# Designing a minibinder for a Caulobacter DUF2147 protein

The starting design is a helical minibinder of 68 residues that sits against the strands and neighboring loops of its target, a DUF2147 domain-containing protein from Caulobacter.

Target sequence: MIAGLALVAGLASSATATSEDVKGLWRTPTDGGSLVRLAPCGDGICGRIVNSPRLRIAPDQKDVHNRDVALRGRALRDLTFMKVRSTGPGTWGDGWVYNPEDGGTYKGVMELKPDGTLRLTGCIVRPFCKTQIWRRAQAD

Starting binder sequence: DETIEELEEAIIEILRNYLKFLTDEQLAQVPNLTDEQQDKFVEWFKENRGPDEDVEKAERYFELLRAQ

Predicted complex (target, then binder):
Amino acid sequence: MIAGLALVAGLASSATATSEDVKGLWRTPTDGGSLVRLAPCGDGICGRIVNSPRLRIAPDQKDVHNRDVALRGRALRDLTFMKVRSTGPGTWGDGWVYNPEDGGTYKGVMELKPDGTLRLTGCIVRPFCKTQIWRRAQAD
Amino acid sequence: DETIEELEEAIIEILRNYLKFLTDEQLAQVPNLTDEQQDKFVEWFKENRGPDEDVEKAERYFELLRAQ
Repeated sequence: MIAGLALVAGLASSATATSEDVKGLWRTPTDGGSLVRLAPCGDGICGRIVNSPRLRIAPDQKDVHNRDVALRGRALRDLTFMKVRSTGPGTWGDGWVYNPEDGGTYKGVMELKPDGTLRLTGCIVRPFCKTQIWRRAQAD
Repeated sequence: DETIEELEEAIIEILRNYLKFLTDEQLAQVPNLTDEQQDKFVEWFKENRGPDEDVEKAERYFELLRAQ
């Protein structure tokens, strides 16, 4: 029982964590980490890039590794880089995750762990996957 | 006439260039992909604007693997 946990109203019932339970700011595991915002969008959850080590140094950083030449001029700040849809209690999938470092788009899966962290996995096909653990964050 | 070994090396090099996070251990699994995984691999190349020649090499390699 997580008595007194100050999640936004609507703490998940015994059955299901929802998009409201993962809404907000998260930090990725790299040095200094990227700051991302998860929010409901349409029938799922979208992630946007709020900040990163490269954006702190070069605020105008563009999506220069995108495989579509027409998209390389777009800003990384506030880029929607992922969308996933609920697939069960505390799990999301049926979506995509874009990685601006290699320009690839992957099938994304997300799980809210009991300890309050998010496990994010992006794959083209198993076993070709990468997994990250994201932690709740505050604004920079 | 490319051998299955030459095509395998080419596919591994393509993956290194496209998916820089892959480890040598993951790359060693290329010949062990199931038919479904092979099809999804080719689909991923097409969806991610893979050059036609890379798609053709992957298709040829998997054709040879399936024929063994």

The binder's L15, L22, V30, L33 and F41 gather around target F128, while its L19 and W44 meet target I124. Binder Q26, Q37, W44 and N48 form hydrogen bonds to the target's backbone, and binder R49 makes a salt bridge with target D68.

All the structures and binding effects here are predicted by computer, and none is measured in a laboratory. Each trial makes one substitution in the parent sequence, meaning the best binder so far, and is judged against it.

1. What does W44L do in helix 3? It makes the design far less likely to bind, by the model. The tryptophan rests against target I124 and hydrogen-bonds to the backbone of target T105, whereas the leucine variant cannot be placed reliably on the target. Leucine has neither the broad ring nor its NH donor, and either loss could matter.

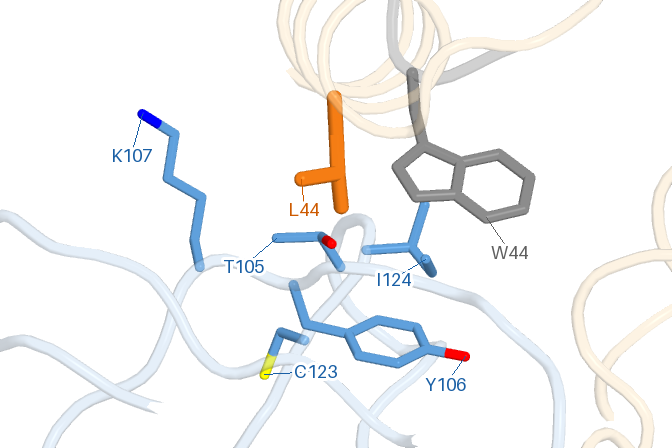
W44L, with the old side chain in gray, the new one in orange, and target residues including T105, Y106 and I124 in blue. These views use one predicted model apiece and draw its polar contacts as dashes; some don't hold up in repeat predictions, and the text doesn't count them.

2. Does N17K, in helix 1, make a difference? The model finds the variant about as likely to bind as the parent sequence, which stays in place. Neither asparagine nor lysine keeps a lasting contact with the target, so the added charge appears to have no partner.

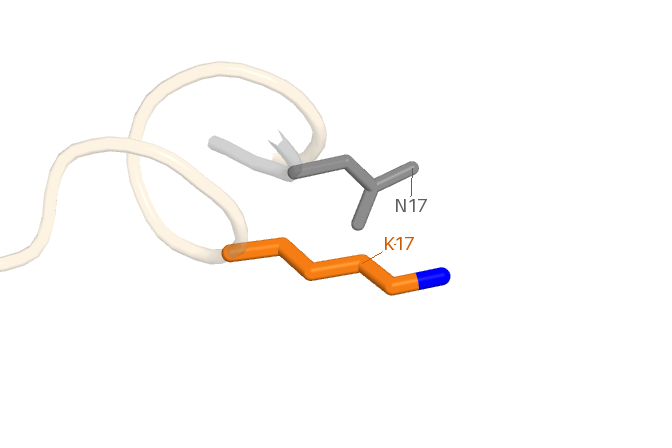
N17K, with no target residue near enough to be drawn.

3. How does L19V fare in the loop after helix 1? By the model, binding becomes far more likely. Valine keeps leucine's contacts with target Y106 and I124. Nearby, binder K20 now meets target D102 and forms a backbone hydrogen bond with it, and binder F21 gains contact with target F128. The shorter side chain may let the whole loop settle closer. L19V joins the parent sequence.

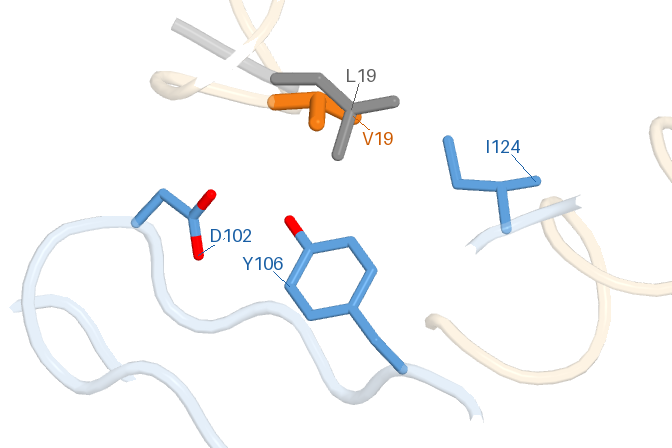
L19V beside target D102, Y106 and I124.

4. What happens when N48Q lengthens an amide side chain in helix 3? The design is less likely to bind in the model, so N48 stays. Both amides hydrogen-bond to the backbone of target T105. Binder F41 gains contacts, but binder Q29 leaves target P127 and binder R49 leaves target R67. Keeping the same bond with a longer side chain may unsettle the fit elsewhere.

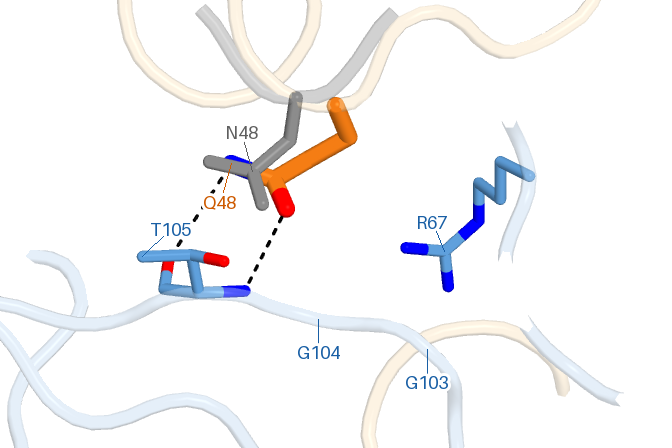
N48Q with target R67, G103, G104 and T105.

5. What comes of V30L in helix 2? The model rates this design more likely to bind, and the substitution is carried forward. Both side chains lie against target F128, so a change of partners does not explain the gain. Leucine reaches farther and may simply fit the aromatic ring more snugly.

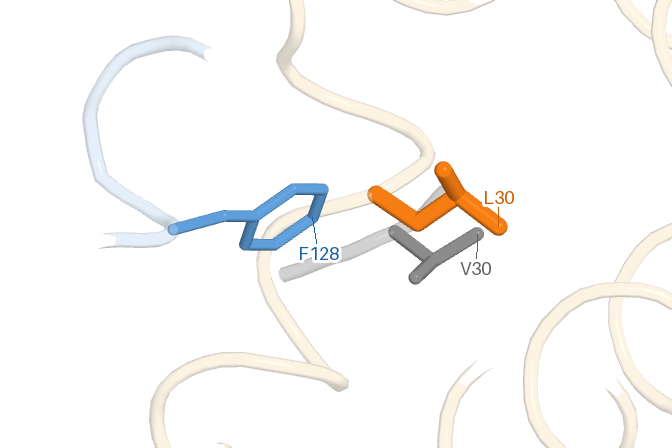
V30L next to target F128.

6. How does the design respond to Q37R in helix 3? Its modelled chance of binding is about the same, and Q37 is kept. Arginine preserves the contact with target V125 and the hydrogen bond to the backbone of target R126. It also leans against R126, bringing positive charges together. That repulsion, along with binder Y18 losing hold of target R67, may offset the added contact.

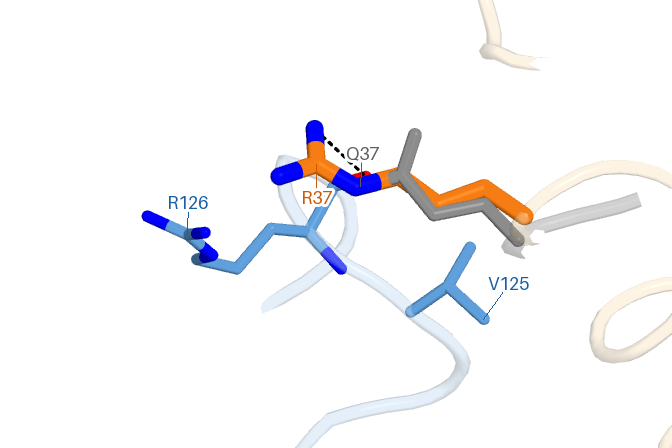
Q37R alongside target V125 and R126.

7. What if R49G removes a side chain from the loop after helix 3? Binding is about as likely as before, by the model. The arginine lies against target R67 and D68, and glycine holds on to neither. Binder K40 also leaves target V125. These contacts seem to contribute little on balance, and the parent sequence is unchanged.

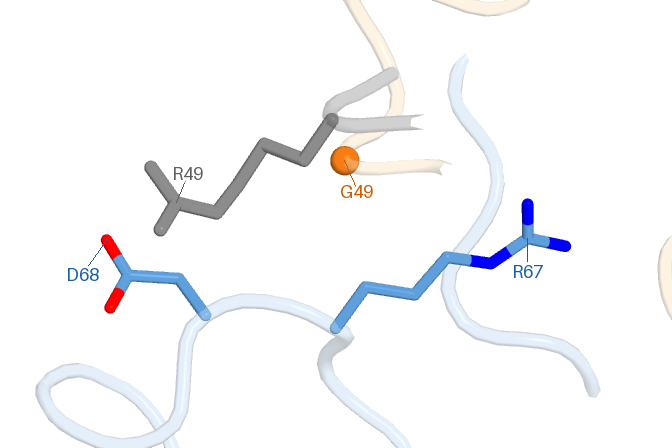
R49G near target R67 and D68.

8. What is the effect of F41D in helix 3? The variant comes out less likely to bind in the model and is set aside. Phenylalanine presses against target F128, while aspartate only grazes target I124, V125 and F128. A short, charged side chain is probably a poor match for this oily patch, where it would shed water without finding an opposite charge.

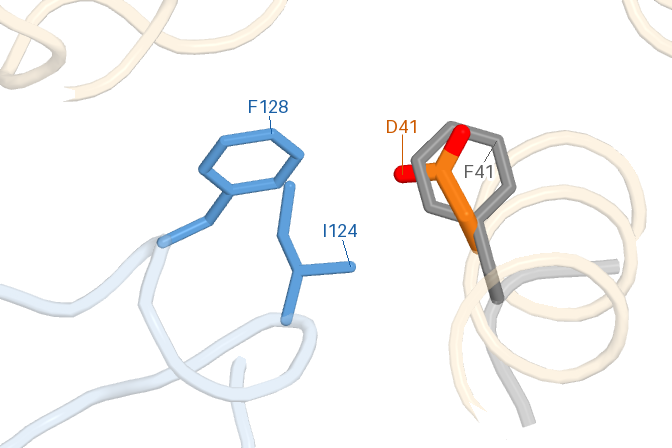
F41D with target I124 and F128.

9. Where does L27F, in helix 2, leave the design? It is far less likely to bind, according to the model, so L27 remains. Leucine only brushes target F128, and phenylalanine makes no stable target contact. Yet the binder shifts on the target, with its Y18 losing target R67 and its Q37 losing target V125. The ring may crowd the binder's own structure and disturb the interface indirectly.

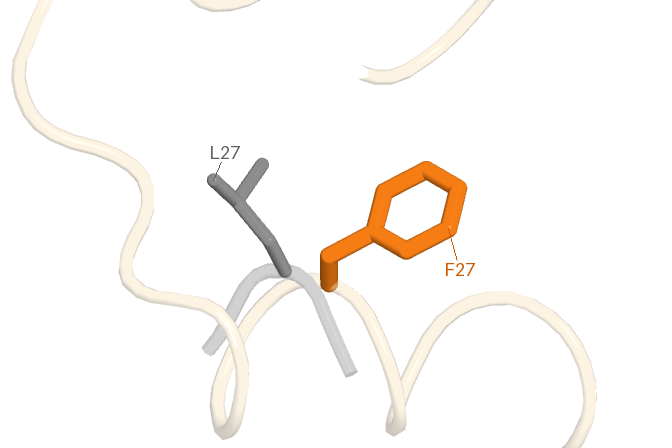
L27F, with the old binder laid onto the new pose and no target residue close enough to be drawn.

10. Does swapping rings with Y18H matter in helix 1? The model sees little change in the likelihood of binding, and tyrosine stays. Y18 rests on target R67 and makes a backbone hydrogen bond with it, whereas histidine only skims target R67 and D102. As with R49G, contact with this target loop looks dispensable.

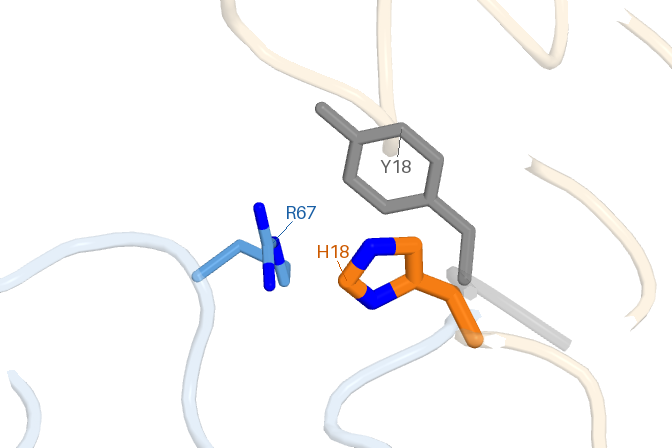
Y18H beside target R67.

11. How does L30I compare with the parent sequence? It is less likely to bind, by the model, and leucine is retained. Isoleucine still meets target F128, while binder Q29 loses target P127 and binder F41 gains target I124 and V125. Isoleucine and valine both branch next to the backbone and both trail leucine here, which suggests that this shape suits the helix or the target ring less well.

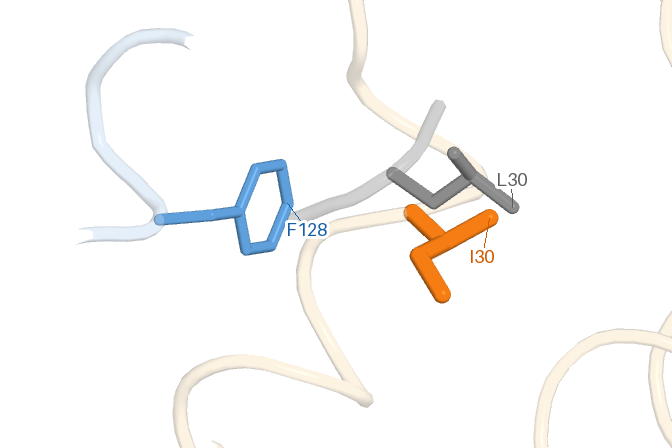
L30I next to target F128.

12. What follows from F21E in the loop after helix 1? Predicted binding becomes far less likely, and the substitution is dropped. Phenylalanine spans target Y106, C129 and K130, but glutamate keeps only K130, without forming a salt bridge. Elsewhere, binder Y18 rearranges its hydrogen bonds, and binder Q37 and K40 lose target V125. Despite the nearby lysine, the site appears to prefer a hydrophobic ring to a negative charge.

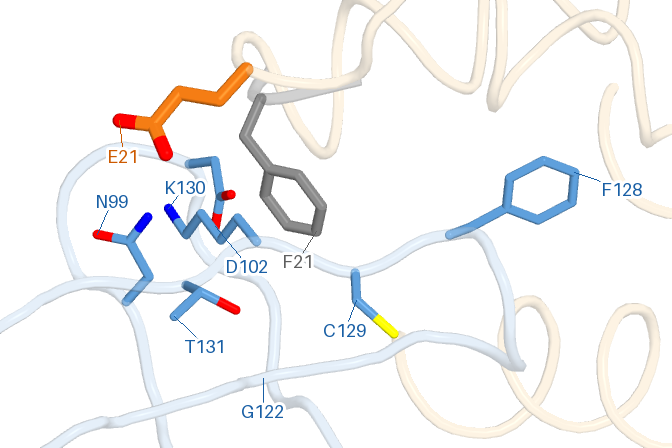
F21E among target residues including F128, C129 and K130.

13. Does K20R change anything in the same loop? By the model, the design is about equally likely to bind, so the parent sequence stands. Lysine lies against target D102, and arginine makes only glancing contact with it. Neither forms a salt bridge there, so a long, positive side chain seems to get little from the neighboring acid.

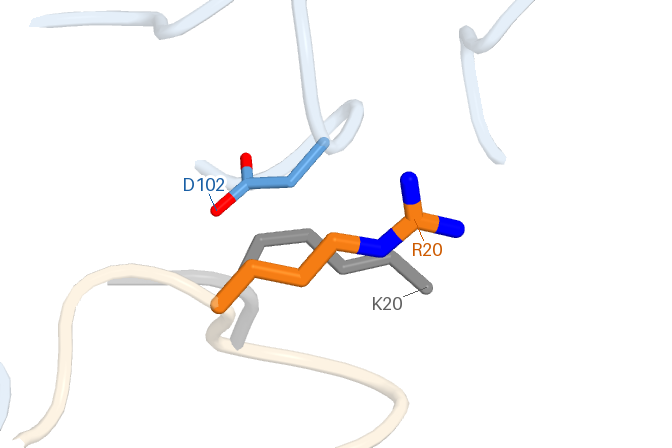
K20R near target D102.

14. How does F21L turn out? The model makes it less likely to bind, and F21 stays. Leucine reaches target K130 but misses target Y106 and C129, and binder V19 loses target I124. The setback is smaller than with glutamate, suggesting that hydrophobic character helps but that the ring's breadth is needed to span the site.

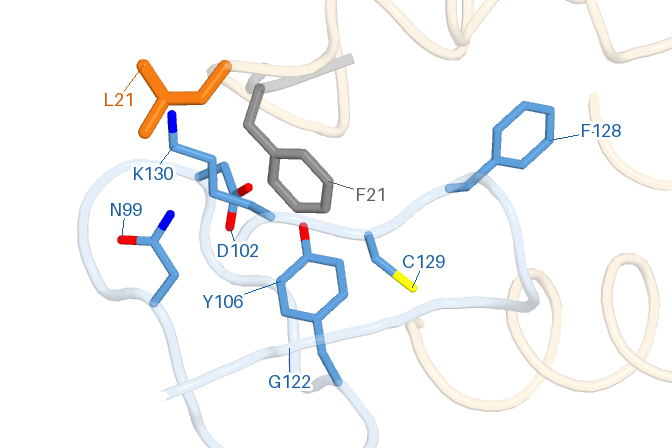
F21L with target residues including Y106, C129 and K130.

15. What does K20S do to the design? It becomes more likely to bind, by the model. Where lysine leans on target D102, serine keeps that contact and hydrogen-bonds to both target N99 and D102, alongside a backbone hydrogen bond to D102. A small hydroxyl close to the main chain probably suits this polar spot better than a long, flexible charge. K20S enters the parent sequence.

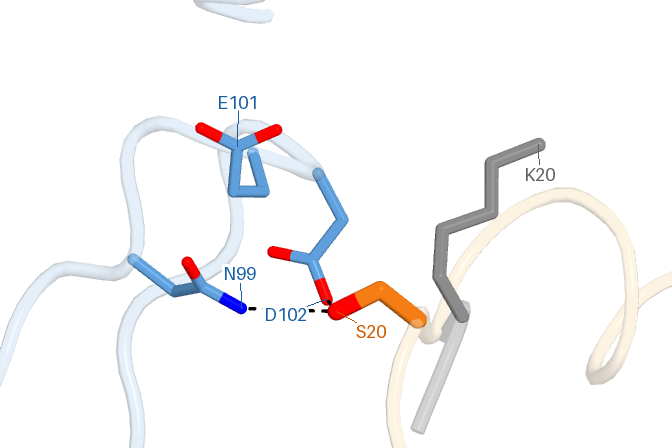
K20S with target N99, E101 and D102.

16. What about G50I, in the loop after helix 3? Binding is more likely in the model, and the substitution is carried forward. Glycine has no lasting target contact and isoleucine only brushes target R67, so the contacts do not readily explain the gain. Replacing a flexible glycine might steady the loop.

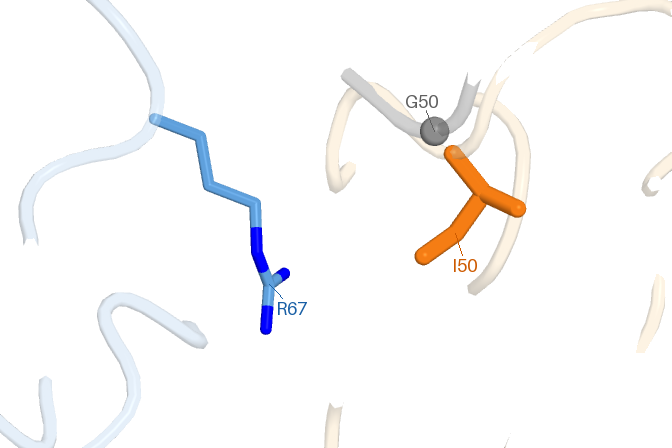
G50I near target R67.

17. How does the interface take V19W? The model judges the variant far less likely to bind, so valine remains. Tryptophan keeps target Y106 and I124 and adds target R67, but binder S20 loses its hydrogen bonds to target N99 and D102. Since leucine also fares far worse than valine here, a plausible reading is that bulk holds the loop away from its polar partners.

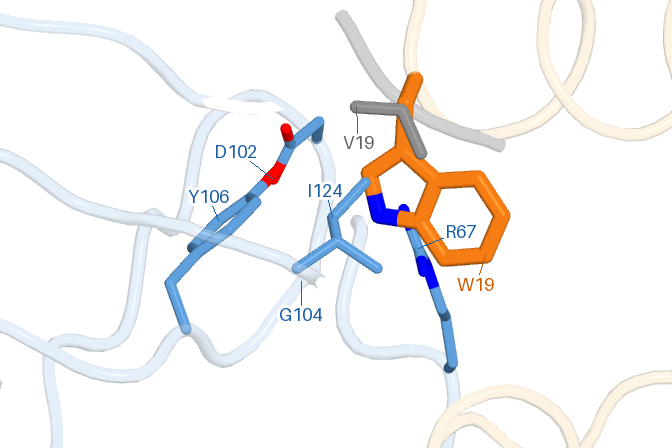
V19W amid target residues including R67, D102, Y106 and I124.

18. What is the result of F41H? The design is roughly as likely to bind as before, by the model, and F41 is kept. Histidine maintains the contact with target F128 and adds target I124, while binder Q26 gains contact with F128 and binder L33 loses it. Set beside F41D, this suggests that the position accepts some polarity in a largely uncharged ring.

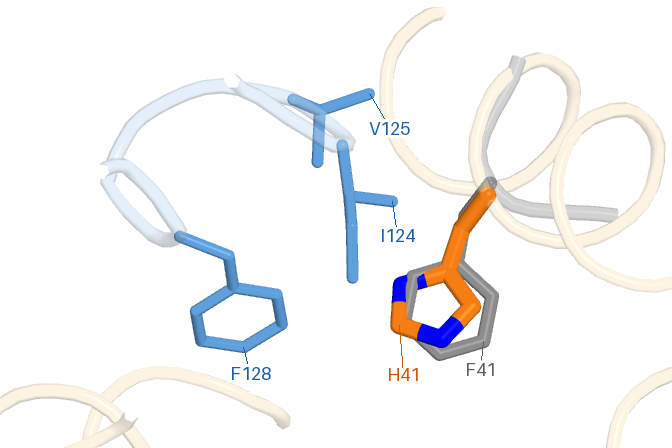
F41H with target I124, V125 and F128.

The best design overall comes from trial 16 and carries L19V, K20S, V30L and G50I. By the model, it is far more likely to bind than the starting design, and its interface is predicted with confidence.

Final binder sequence: DETIEELEEAIIEILRNYVSFLTDEQLAQLPNLTDEQQDKFVEWFKENRIPDEDVEKAERYFELLRAQ

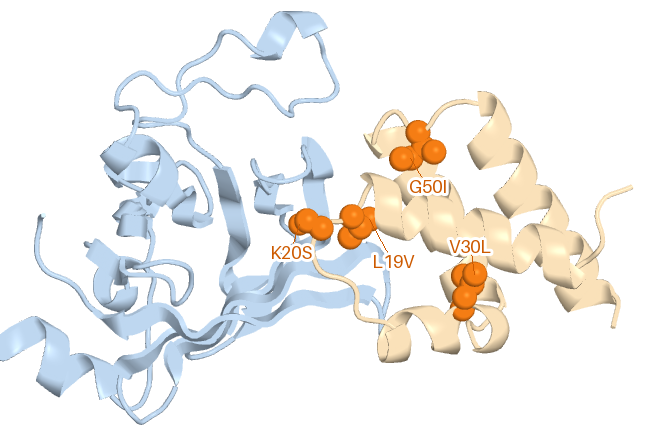
The whole final complex, with the target in pale blue, the binder in pale orange and the side chains that differ from the start as orange spheres.

Against this target, the predictions favor a hydrophobic face fitted to target Y106, I124, V125 and F128. On the binder, that means tryptophan at 44, phenylalanine at 21, a compact valine at 19, leucine at 30, and a ring at 41, either phenylalanine or histidine. They also favor short hydrogen-bonding side chains: serine at binder position 20 for target N99 and D102, and asparagine at 48 for the backbone of target T105. Isoleucine is preferred to glycine at binder position 50, while positions 17, 18, 37 and 49 tolerate the substitutions tried.

On the binder, the predictions argue against extra bulk at 19 or 27, an acid or leucine at 21, an acid at 41, leucine at 44, branching next to the backbone at 30, and a longer amide at 48. Across these trials, they reward close fit and well-placed hydrogen bonds more than added size or charge.